The binder covers a patch of the target built from an exposed strand edge, a neighboring greasy helix face and the loops around them. One binder strand lines up beside the target strand, backbone to backbone, while a binder helix lies across the oily side chains next door. The target is a putative glycosyltransferase from Streptococcus, and the sequence shown may be only one of its domains. The binder is a 66-residue minibinder. Every structure and binding effect described here is a computed estimate, which only experiments could confirm.

Target sequence: MENELISIIVPIYNVENYLRQCLDSILNQTYQNFECLLINDGSPDNSADICREYVEKDSRFKYFEKENGGVSSARNLGIERSGGGRTLRLLTQMIG

Starting binder: QPPLPFEIEAMVIDGHRFIIIELKEDASSAEAMIELAMKLSKVRRELGPGMSDEEARRIARRILAQ

Here is the predicted structure of the unmutated complex.
Amino acid sequence: MENELISIIVPIYNVENYLRQCLDSILNQTYQNFECLLINDGSPDNSADICREYVEKDSRFKYFEKENGGVSSARNLGIERSGGGRTLRLLTQMIG
Amino acid sequence: QPPLPFEIEAMVIDGHRFIIIELKEDASSAEAMIELAMKLSKVRRELGPGMSDEEARRIARRILAQ
Repeated sequence: MENELISIIVPIYNVENYLRQCLDSILNQTYQNFECLLINDGSPDNSADICREYVEKDSRFKYFEKENGGVSSARNLGIERSGGGRTLRLLTQMIG
Repeated sequence: QPPLPFEIEAMVIDGHRFIIIELKEDASSAEAMIELAMKLSKVRRELGPGMSDEEARRIARRILAQ
């Protein structure tokens, strides 16, 4: 049975109090074929430790850090590092 | 009603399906957790193969407005 991958991107900045609830909601989804990219946009709180916890417990979570640049930059990095974004990144490298 | 402490976007790029979850506040509640799970599940169910990016964005906006 074929299930298409869904890439879930979570930009993270100053949201440590919501983060576990969000990640638990994703972890407990009935749809199994997902990857979840946790993009720490230079958050000043304990979000990094929370993210590492979830990456350790479930390999569908992936964690990346970047300098703070706003939600759009974090979203773009998540797309770039996703399975779907891999093809786009290769095309960009060929052009440039 | 009070604004939700999150946004959900849906996108289709080169045939690949994405869901973006933006947490907007450093606050939590049981109600917000329930809303996130319900809306995420609904966006995922309605995000179909072959859907255009514009349609995917419209679906996410509609579900969040409910």

## Mutant 1: M11E, F18K and E25S

Three replacements were made together in the starting design. On the binder's first strand, Met11 lay lightly against the target's Arg75 and Ile79. On its second strand, Phe18 packed against the target's Ser7, Ile9, Ile79 and Ser82. Glu25, in the loop before the helix, only grazed the target's Val15 and Tyr18. The mutant was predicted to diminish binding by a large margin, and the starting design remained the running best. The model gave no trustworthy complex, so there were no new contacts to read. Putting a charged lysine in place of an aromatic ring among oily neighbors may have contributed, but the three changes can't be separated.

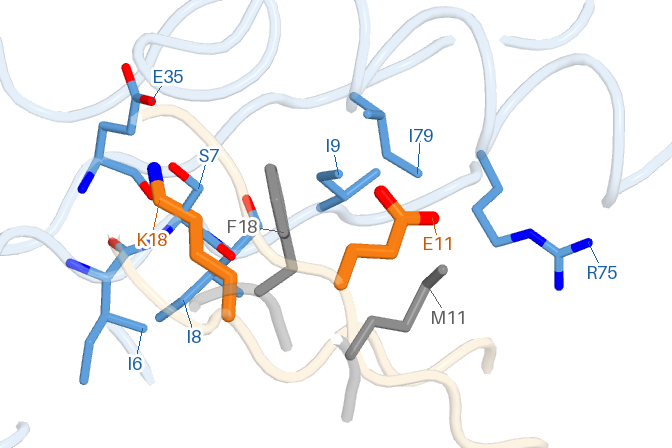
Close-up of F18K and M11E near the target's Ile9, Arg75 and Ile79, with the old side chains in gray, the new ones in orange and the target's residues in blue. The close-ups each come from a single predicted structure, whose polar contacts are dashed; the text goes by what most predictions agree on, which may be fewer bonds.

## Mutant 2: S28L

Ser28 sits in the binder's loop just before the helix, where it rested against the target's Tyr18. Here leucine replaced it. The mutant was expected to be a far weaker binder, so the serine stayed. Again the predicted complex was too uncertain to interpret. Leucine is much bulkier than serine, and the spot may not have room for it.

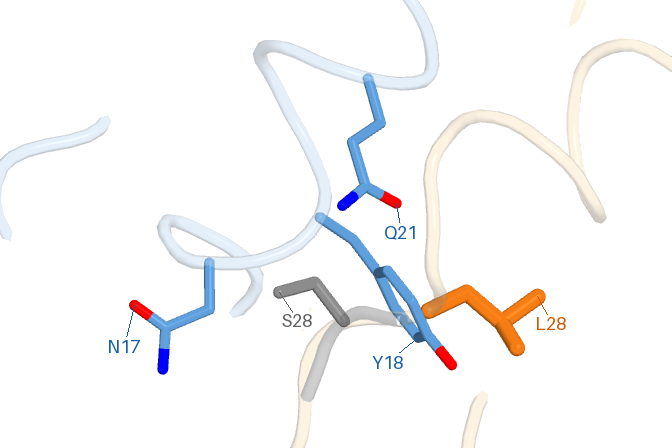
Close-up of S28L beside the target's Asn17, Tyr18 and Gln21.

## Mutant 3: S28Q

The same serine, with the same contact to the target's Tyr18, was next replaced by glutamine, which is long like leucine but polar. A large predicted loss followed, and the running best did not change. No reliable pose emerged here either. Since an oily and a polar side chain both fared badly, size looks a likelier problem than polarity.

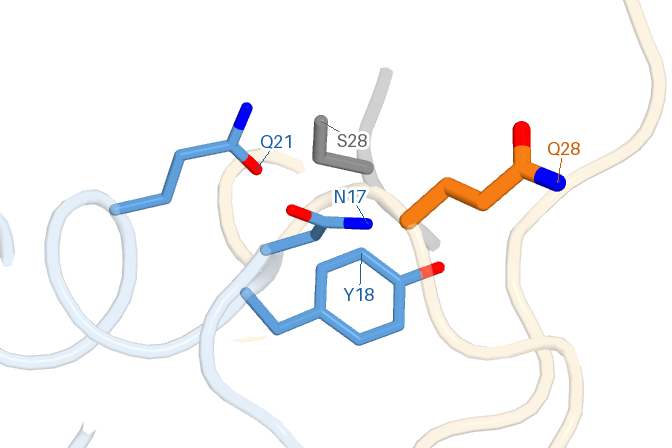
Close-up of S28Q beside the target's Asn17, Tyr18 and Gln21.

## Mutant 4: I8L, E25S and S28D

This mutant combined three replacements. Ile8, on the binder's first strand, had no steady contact with the target. Glu25 grazed the target's Val15 and Tyr18, and Ser28 rested on Tyr18. Together the changes outperformed the running best in silico, and all three were carried forward.

Asp28 gave up the packing on Tyr18 and sat lightly near the target's Asn17, Ser25 still only brushed the loop, and Leu8 touched nothing steadily. Elsewhere, the binder's Arg17 side chain gained a hydrogen bond to the backbone of the target's Glu4. Aspartate is more compact than leucine or glutamine, which may be why position 28 accepted it, though the gain belongs to the trio.

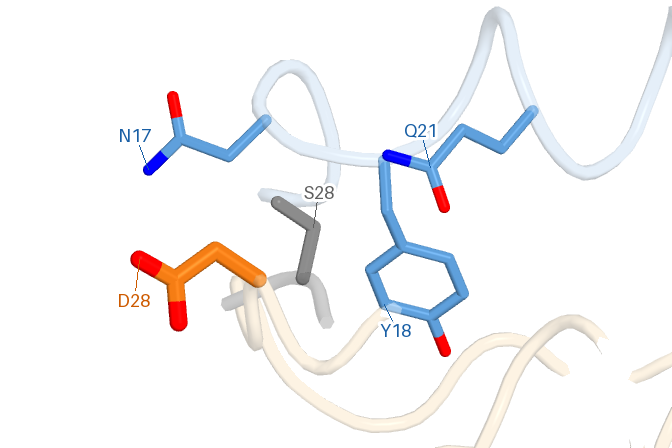
Close-up of S28D beside the target's Asn17, Tyr18 and Gln21.

## Mutant 5: R17P

Arg17 opens the binder strand that pairs with the target. Its side chain packed on the target's Ile6 and bonded to the backbone of Glu4, while its own backbone paired with Ser7. Proline replaced it. The mutant was expected to enhance affinity, and P17 joined the running best.

Pro17 kept the packing on Ile6 and the backbone pairing with Ser7, but lost the bond to Glu4. Other parts of the binder gained contacts: Leu23 with the target's Leu19, Ala32 with Tyr18, and the backbone of Ala37 with Gln29. One possible reason is that a rigid proline suits the start of this strand, but the contacts alone don't settle it.

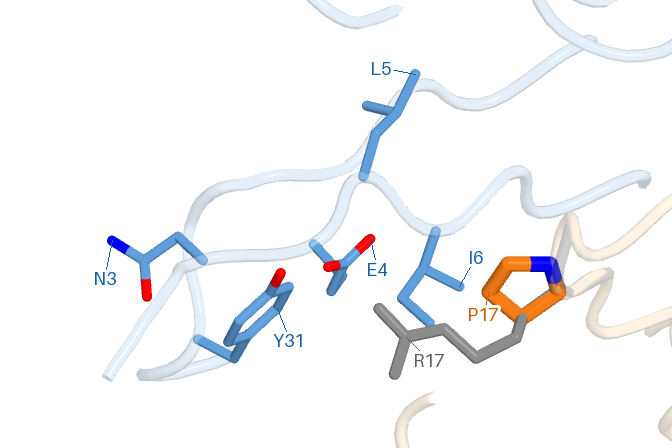
Close-up of R17P near the target's Glu4, Leu5 and Ile6.

## Mutant 6: G48S

Gly48 lies in the loop after the binder's helix and had no steady contact with the target. Serine took its place. Predicted binding was essentially unchanged, so the glycine was kept. Ser48 made no steady contact either, which fits a position at the margin of the interface.

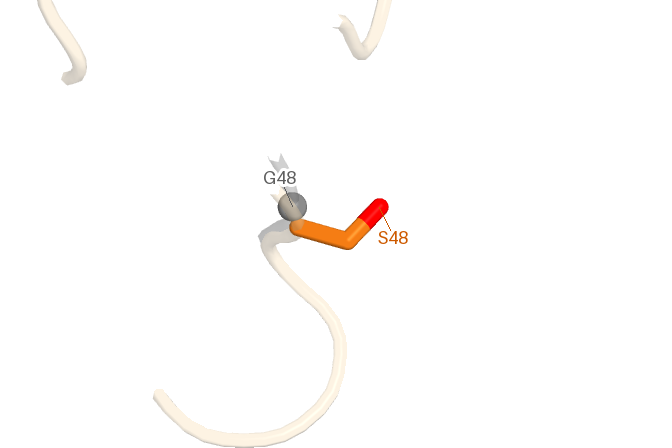
Close-up of G48S, with no target residue close enough to be drawn.

## Mutant 7: P5R

Pro5, in the loop near the binder's start, packed against the ring of the target's Tyr18. Arginine replaced it. The mutant was predicted to diminish binding severely, and Pro5 stayed. Arg5 found no steady partner, and the binder's helix also lost contacts: Ala32 with Tyr18, Leu36 with Cys22 and Leu40 with Ile26. A long, charged side chain is probably a poor substitute for a compact, oily one here.

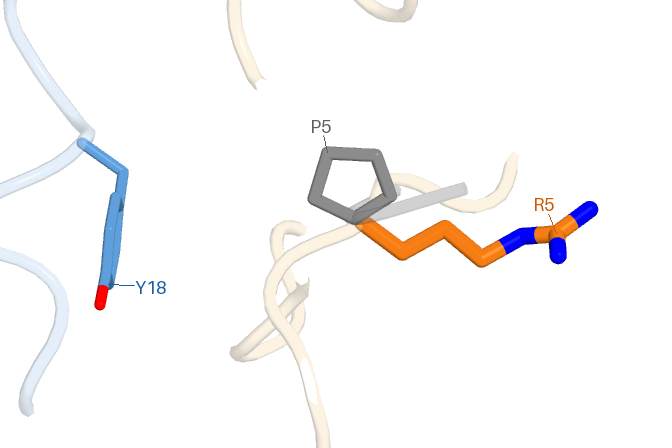
Close-up of P5R beside the target's Tyr18.

## Mutant 8: E22D, L36M and L40Q

Glu22, on the pairing strand, packed on the target's Val71. On the helix, Leu36 met Cys22, and Leu40 met Ile26 and Gln29. All three were replaced at once. The mutant underperformed the running best in silico by a wide margin, and none of the changes was kept. Its pose was too uncertain to read. Polar glutamine in place of an oily leucine is one plausible culprit, but nothing here isolates it.

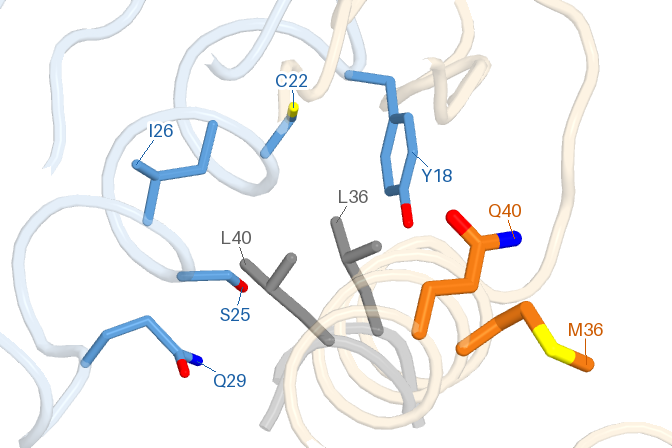
Close-up of L40Q and L36M near the target's Cys22, Ile26 and Gln29.

## Mutant 9: R44M

Arg44, near the end of the binder's helix, packed on the target's Ile6 and Tyr31 and also hydrogen-bonded to Tyr31. Methionine replaced it. This brought a predicted gain, and M44 entered the running best.

Met44 gave up the hydrogen bond but packed on Ile6, Ile8, Gln29, Tyr31 and Phe34. A flexible, uncharged side chain likely suits this mostly oily pocket better than arginine does. The backbones of the binder's Ala27 and Asp28 also gained hydrogen bonds to Tyr18.

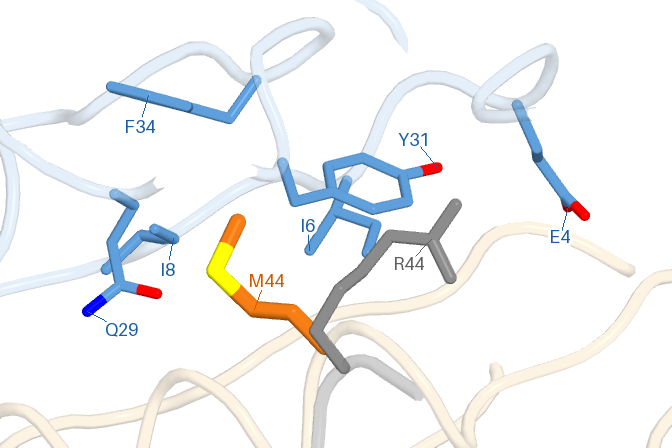
Close-up of R44M near the target's Ile6, Ile8, Tyr31 and Phe34.

## Mutant 10: M44Q

Position 44 was changed again, this time from methionine, with its five target neighbors, to glutamine. The mutant was expected to be a weaker binder, and Met44 stayed. Gln44 kept only Ile6 and Tyr31, losing Ile8, Gln29 and Phe34. Glutamine is similar in length to methionine but polar, so the loss of oily character is the likely reason.

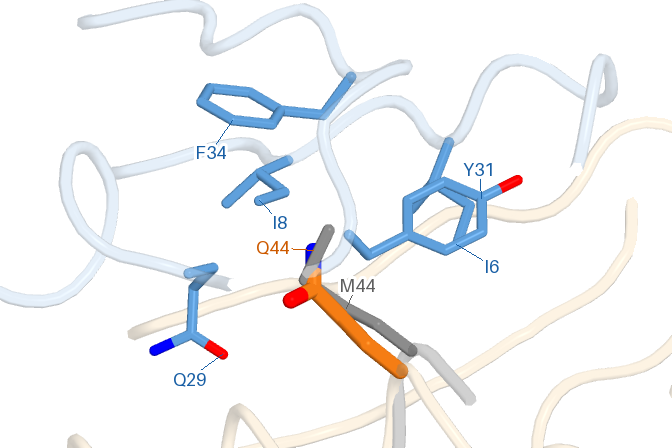
Close-up of M44Q near the target's Ile6, Ile8, Tyr31 and Phe34.

## Mutant 11: F18L, I20D and D28N

Phe18 packed on the target's Ser7, Ile9, Ile79 and Ser82, and Ile20, on the same binder strand, packed on Ile9, Pro11 and Arg75. Asp28 packed on Tyr18 and bonded to it through its backbone. All three were replaced, and the result was a predicted loss, so none was adopted.

Leu18 no longer reached Ser82. Asp20 formed a salt bridge with Arg75 but left Ile9 and Pro11, while the binder's Glu9 lost its own salt bridge to that arginine. Asn28 kept only the packing. Trading oily contact for a charge pair that was already available may have been a poor bargain, though the three effects remain mixed.

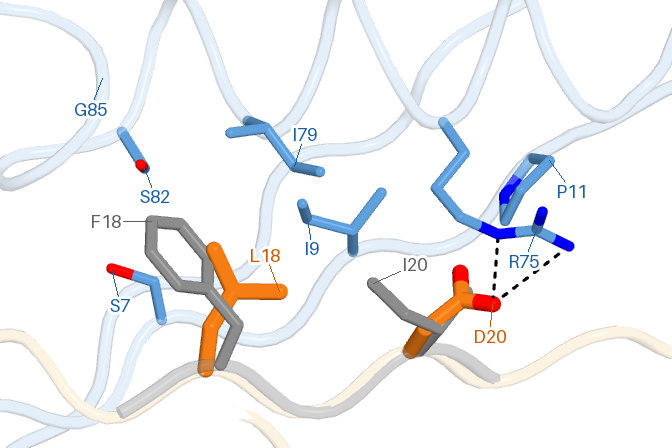
Close-up of F18L and I20D near the target's Ile9, Pro11, Arg75 and Ile79.

## Mutant 12: I21E

Ile21 sits mid-strand, with its side chain against the target's Ile8 and Ile26 and its backbone paired with Ile9. Glutamate replaced it. A large drop in affinity was predicted, and Ile21 stayed. The model offered no dependable complex. A negative charge facing two isoleucines is the probable cause.

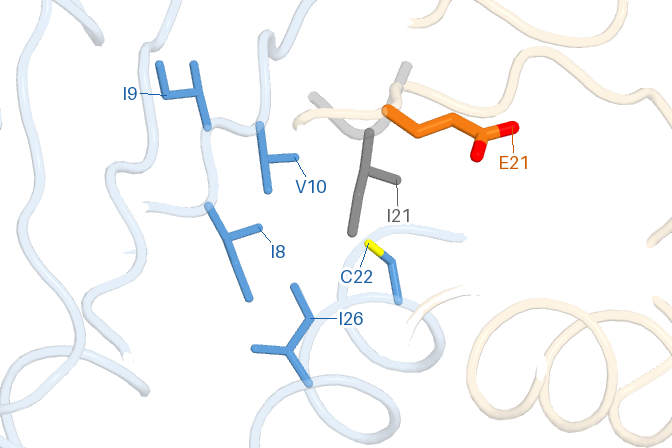
Close-up of I21E near the target's Ile8, Ile9 and Ile26.

## Mutant 13: D14N

Asp14 lies in the turn between the binder's two strands, without a steady target contact. Asparagine replaced it. The prediction was a near tie, and the aspartate was kept. Asn14 brushed the target's Leu88, while the backbone bond from the binder's Asp28 to Tyr18 disappeared. The position seems too peripheral for its charge to matter much.

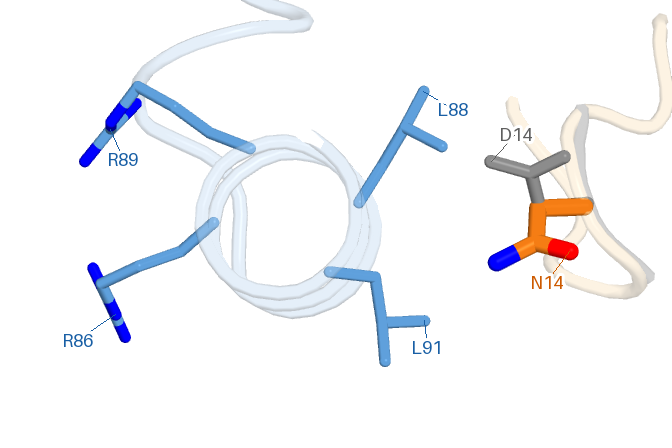
Close-up of D14N near the target's Leu88.

## Mutant 14: P17W, L36F and P49L

Pro17 packed on the target's Glu4 and Ile6 and paired with Ser7 through its backbone. Leu36 packed on Cys22, and Pro49, in the loop after the helix, grazed Glu4. With all three replaced, the mutant was predicted to bind far more weakly, and the running best stood.

Trp17 kept the backbone pairing but lost its side-chain packing. Phe36 held Cys22 and added Ser25, and Leu49 touched nothing steadily. Tryptophan may simply be too large at position 17, although the combination hides each share.

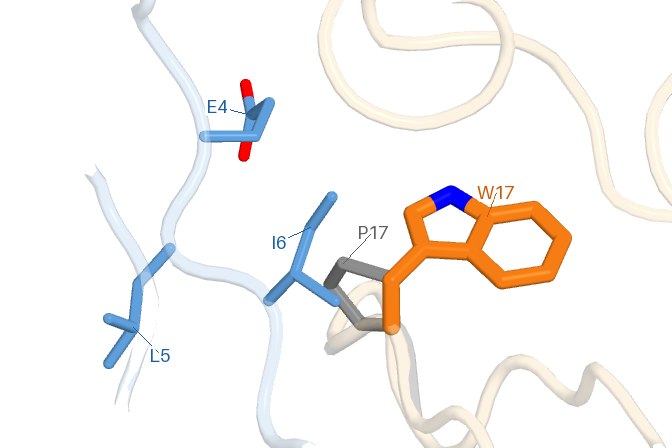
Close-up of P17W near the target's Glu4, Leu5 and Ile6.

## Mutant 15: G48K

Gly48, by now grazing the target's Glu4, was replaced by lysine. Predicted affinity barely moved, and the glycine stayed. Lys48 formed a salt bridge with Glu2, but the backbone bonds from the binder's Ala27 and Asp28 to Tyr18 were lost. A salt bridge at an exposed edge often adds little, which may be the case here.

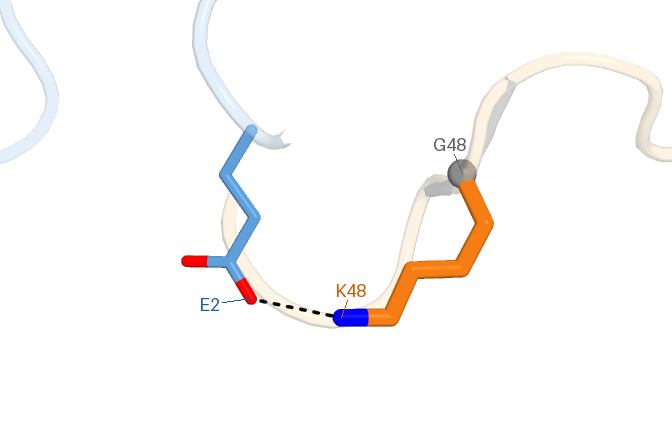
Close-up of G48K beside the target's Glu2.

## Mutant 16: A27V

Ala27, in the loop before the helix, bonded to the target's Tyr18 through its backbone. Valine replaced it. The mutant matched the running best in silico, so the alanine was retained. Val27 only brushed Tyr18, and Asp28 lost its backbone bond too, but the binder's Pro5 regained packing on Tyr18 and Asp26 gained contacts with Val15 and Glu16. These shifts may roughly cancel.

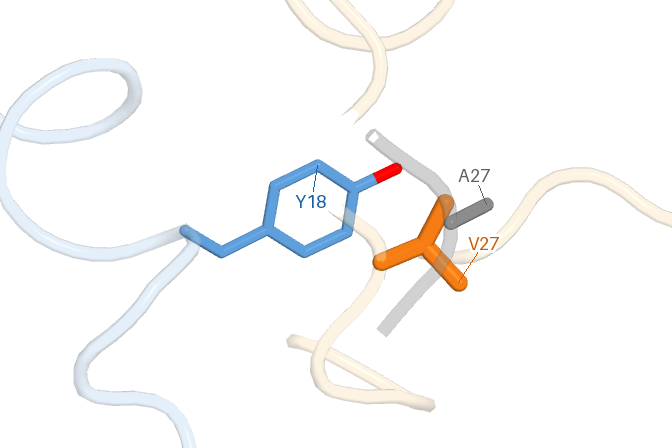
Close-up of A27V beside the target's Tyr18.

## Mutant 17: I13V

Ile13, at the end of the binder's first strand, packed on the target's Ile79. Valine replaced it. No real change in binding was predicted, and the isoleucine remained. Val13 still packed on Ile79, as might be expected from a side chain only slightly smaller and just as oily.

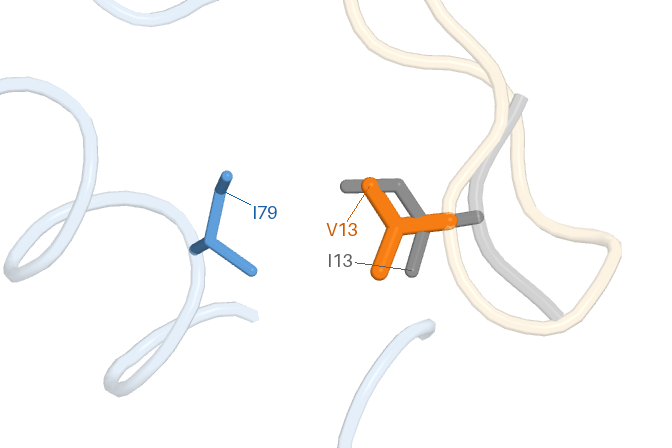
Close-up of I13V beside the target's Ile79.

## Mutant 18: L36T

Leu36, on the binder's helix, packed on the target's Cys22. Threonine replaced it alone. The mutant was expected to reduce affinity, and Leu36 stayed. Thr36 had no steady contact with the target. The binder did gain a salt bridge from Arg45 to Glu2, but that evidently did not compensate. Threonine is shorter and more polar, so it probably cannot fill leucine's place.

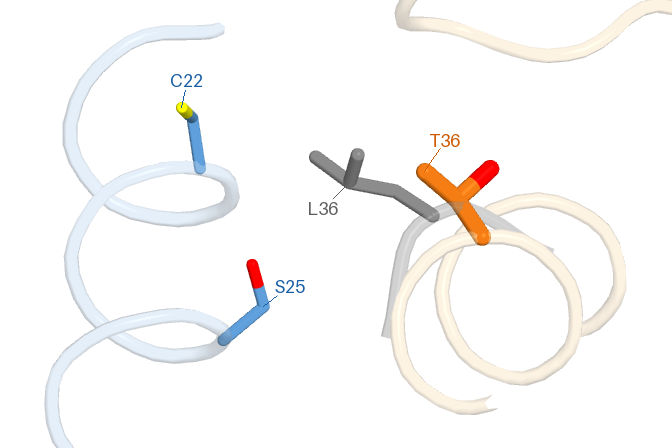
Close-up of L36T near the target's Cys22 and Ser25.

## The overall best

The best design was the one from the R44M mutant, carrying I8L, R17P, E25S, S28D and R44M. It was predicted to bind far better than the starting design.

Final binder: QPPLPFELEAMVIDGHPFIIIELKSDADSAEAMIELAMKLSKVMRELGPGMSDEEARRIARRILAQ

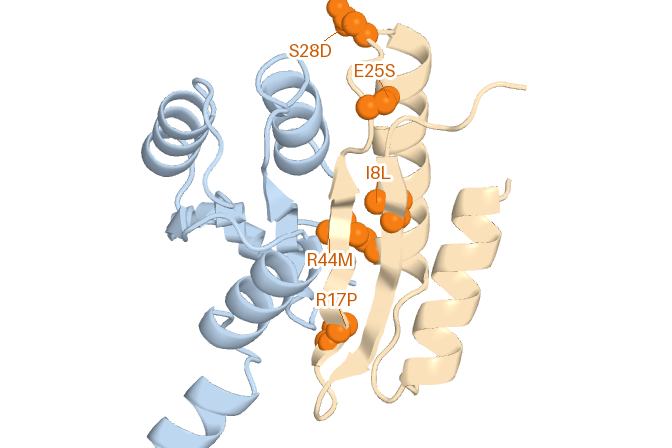
The whole final complex, with the target in pale blue, the binder in pale orange and the side chains that differ from the start as orange spheres.

## What this target wants from a binder

The predictions favor a strand that pairs with the target's Ser7 and Ile9 and carries oily side chains. Ile21 is the clearest case, since glutamate alone there was ruinous. Phe18 and Ile20 also look worth keeping oily, though their replacements were only tested in groups. Proline suited position 17 better than arginine.

On the helix, position 44 favors methionine over both arginine and glutamine, and position 36 needs leucine's bulk and oiliness more than threonine's polarity. Leu40 probably belongs to the same oily face, but it was never tested alone. Near the target's Tyr18, Pro5 should not become arginine, and position 28 appears to want something compact: leucine and glutamine failed there, while aspartate succeeded in company.

Positions 14, 27 and 48 tolerated the changes tried, as did the swap of isoleucine for valine at 13. What to avoid, then, is charge or polarity against the target's oily residues, and bulk where the fit is close.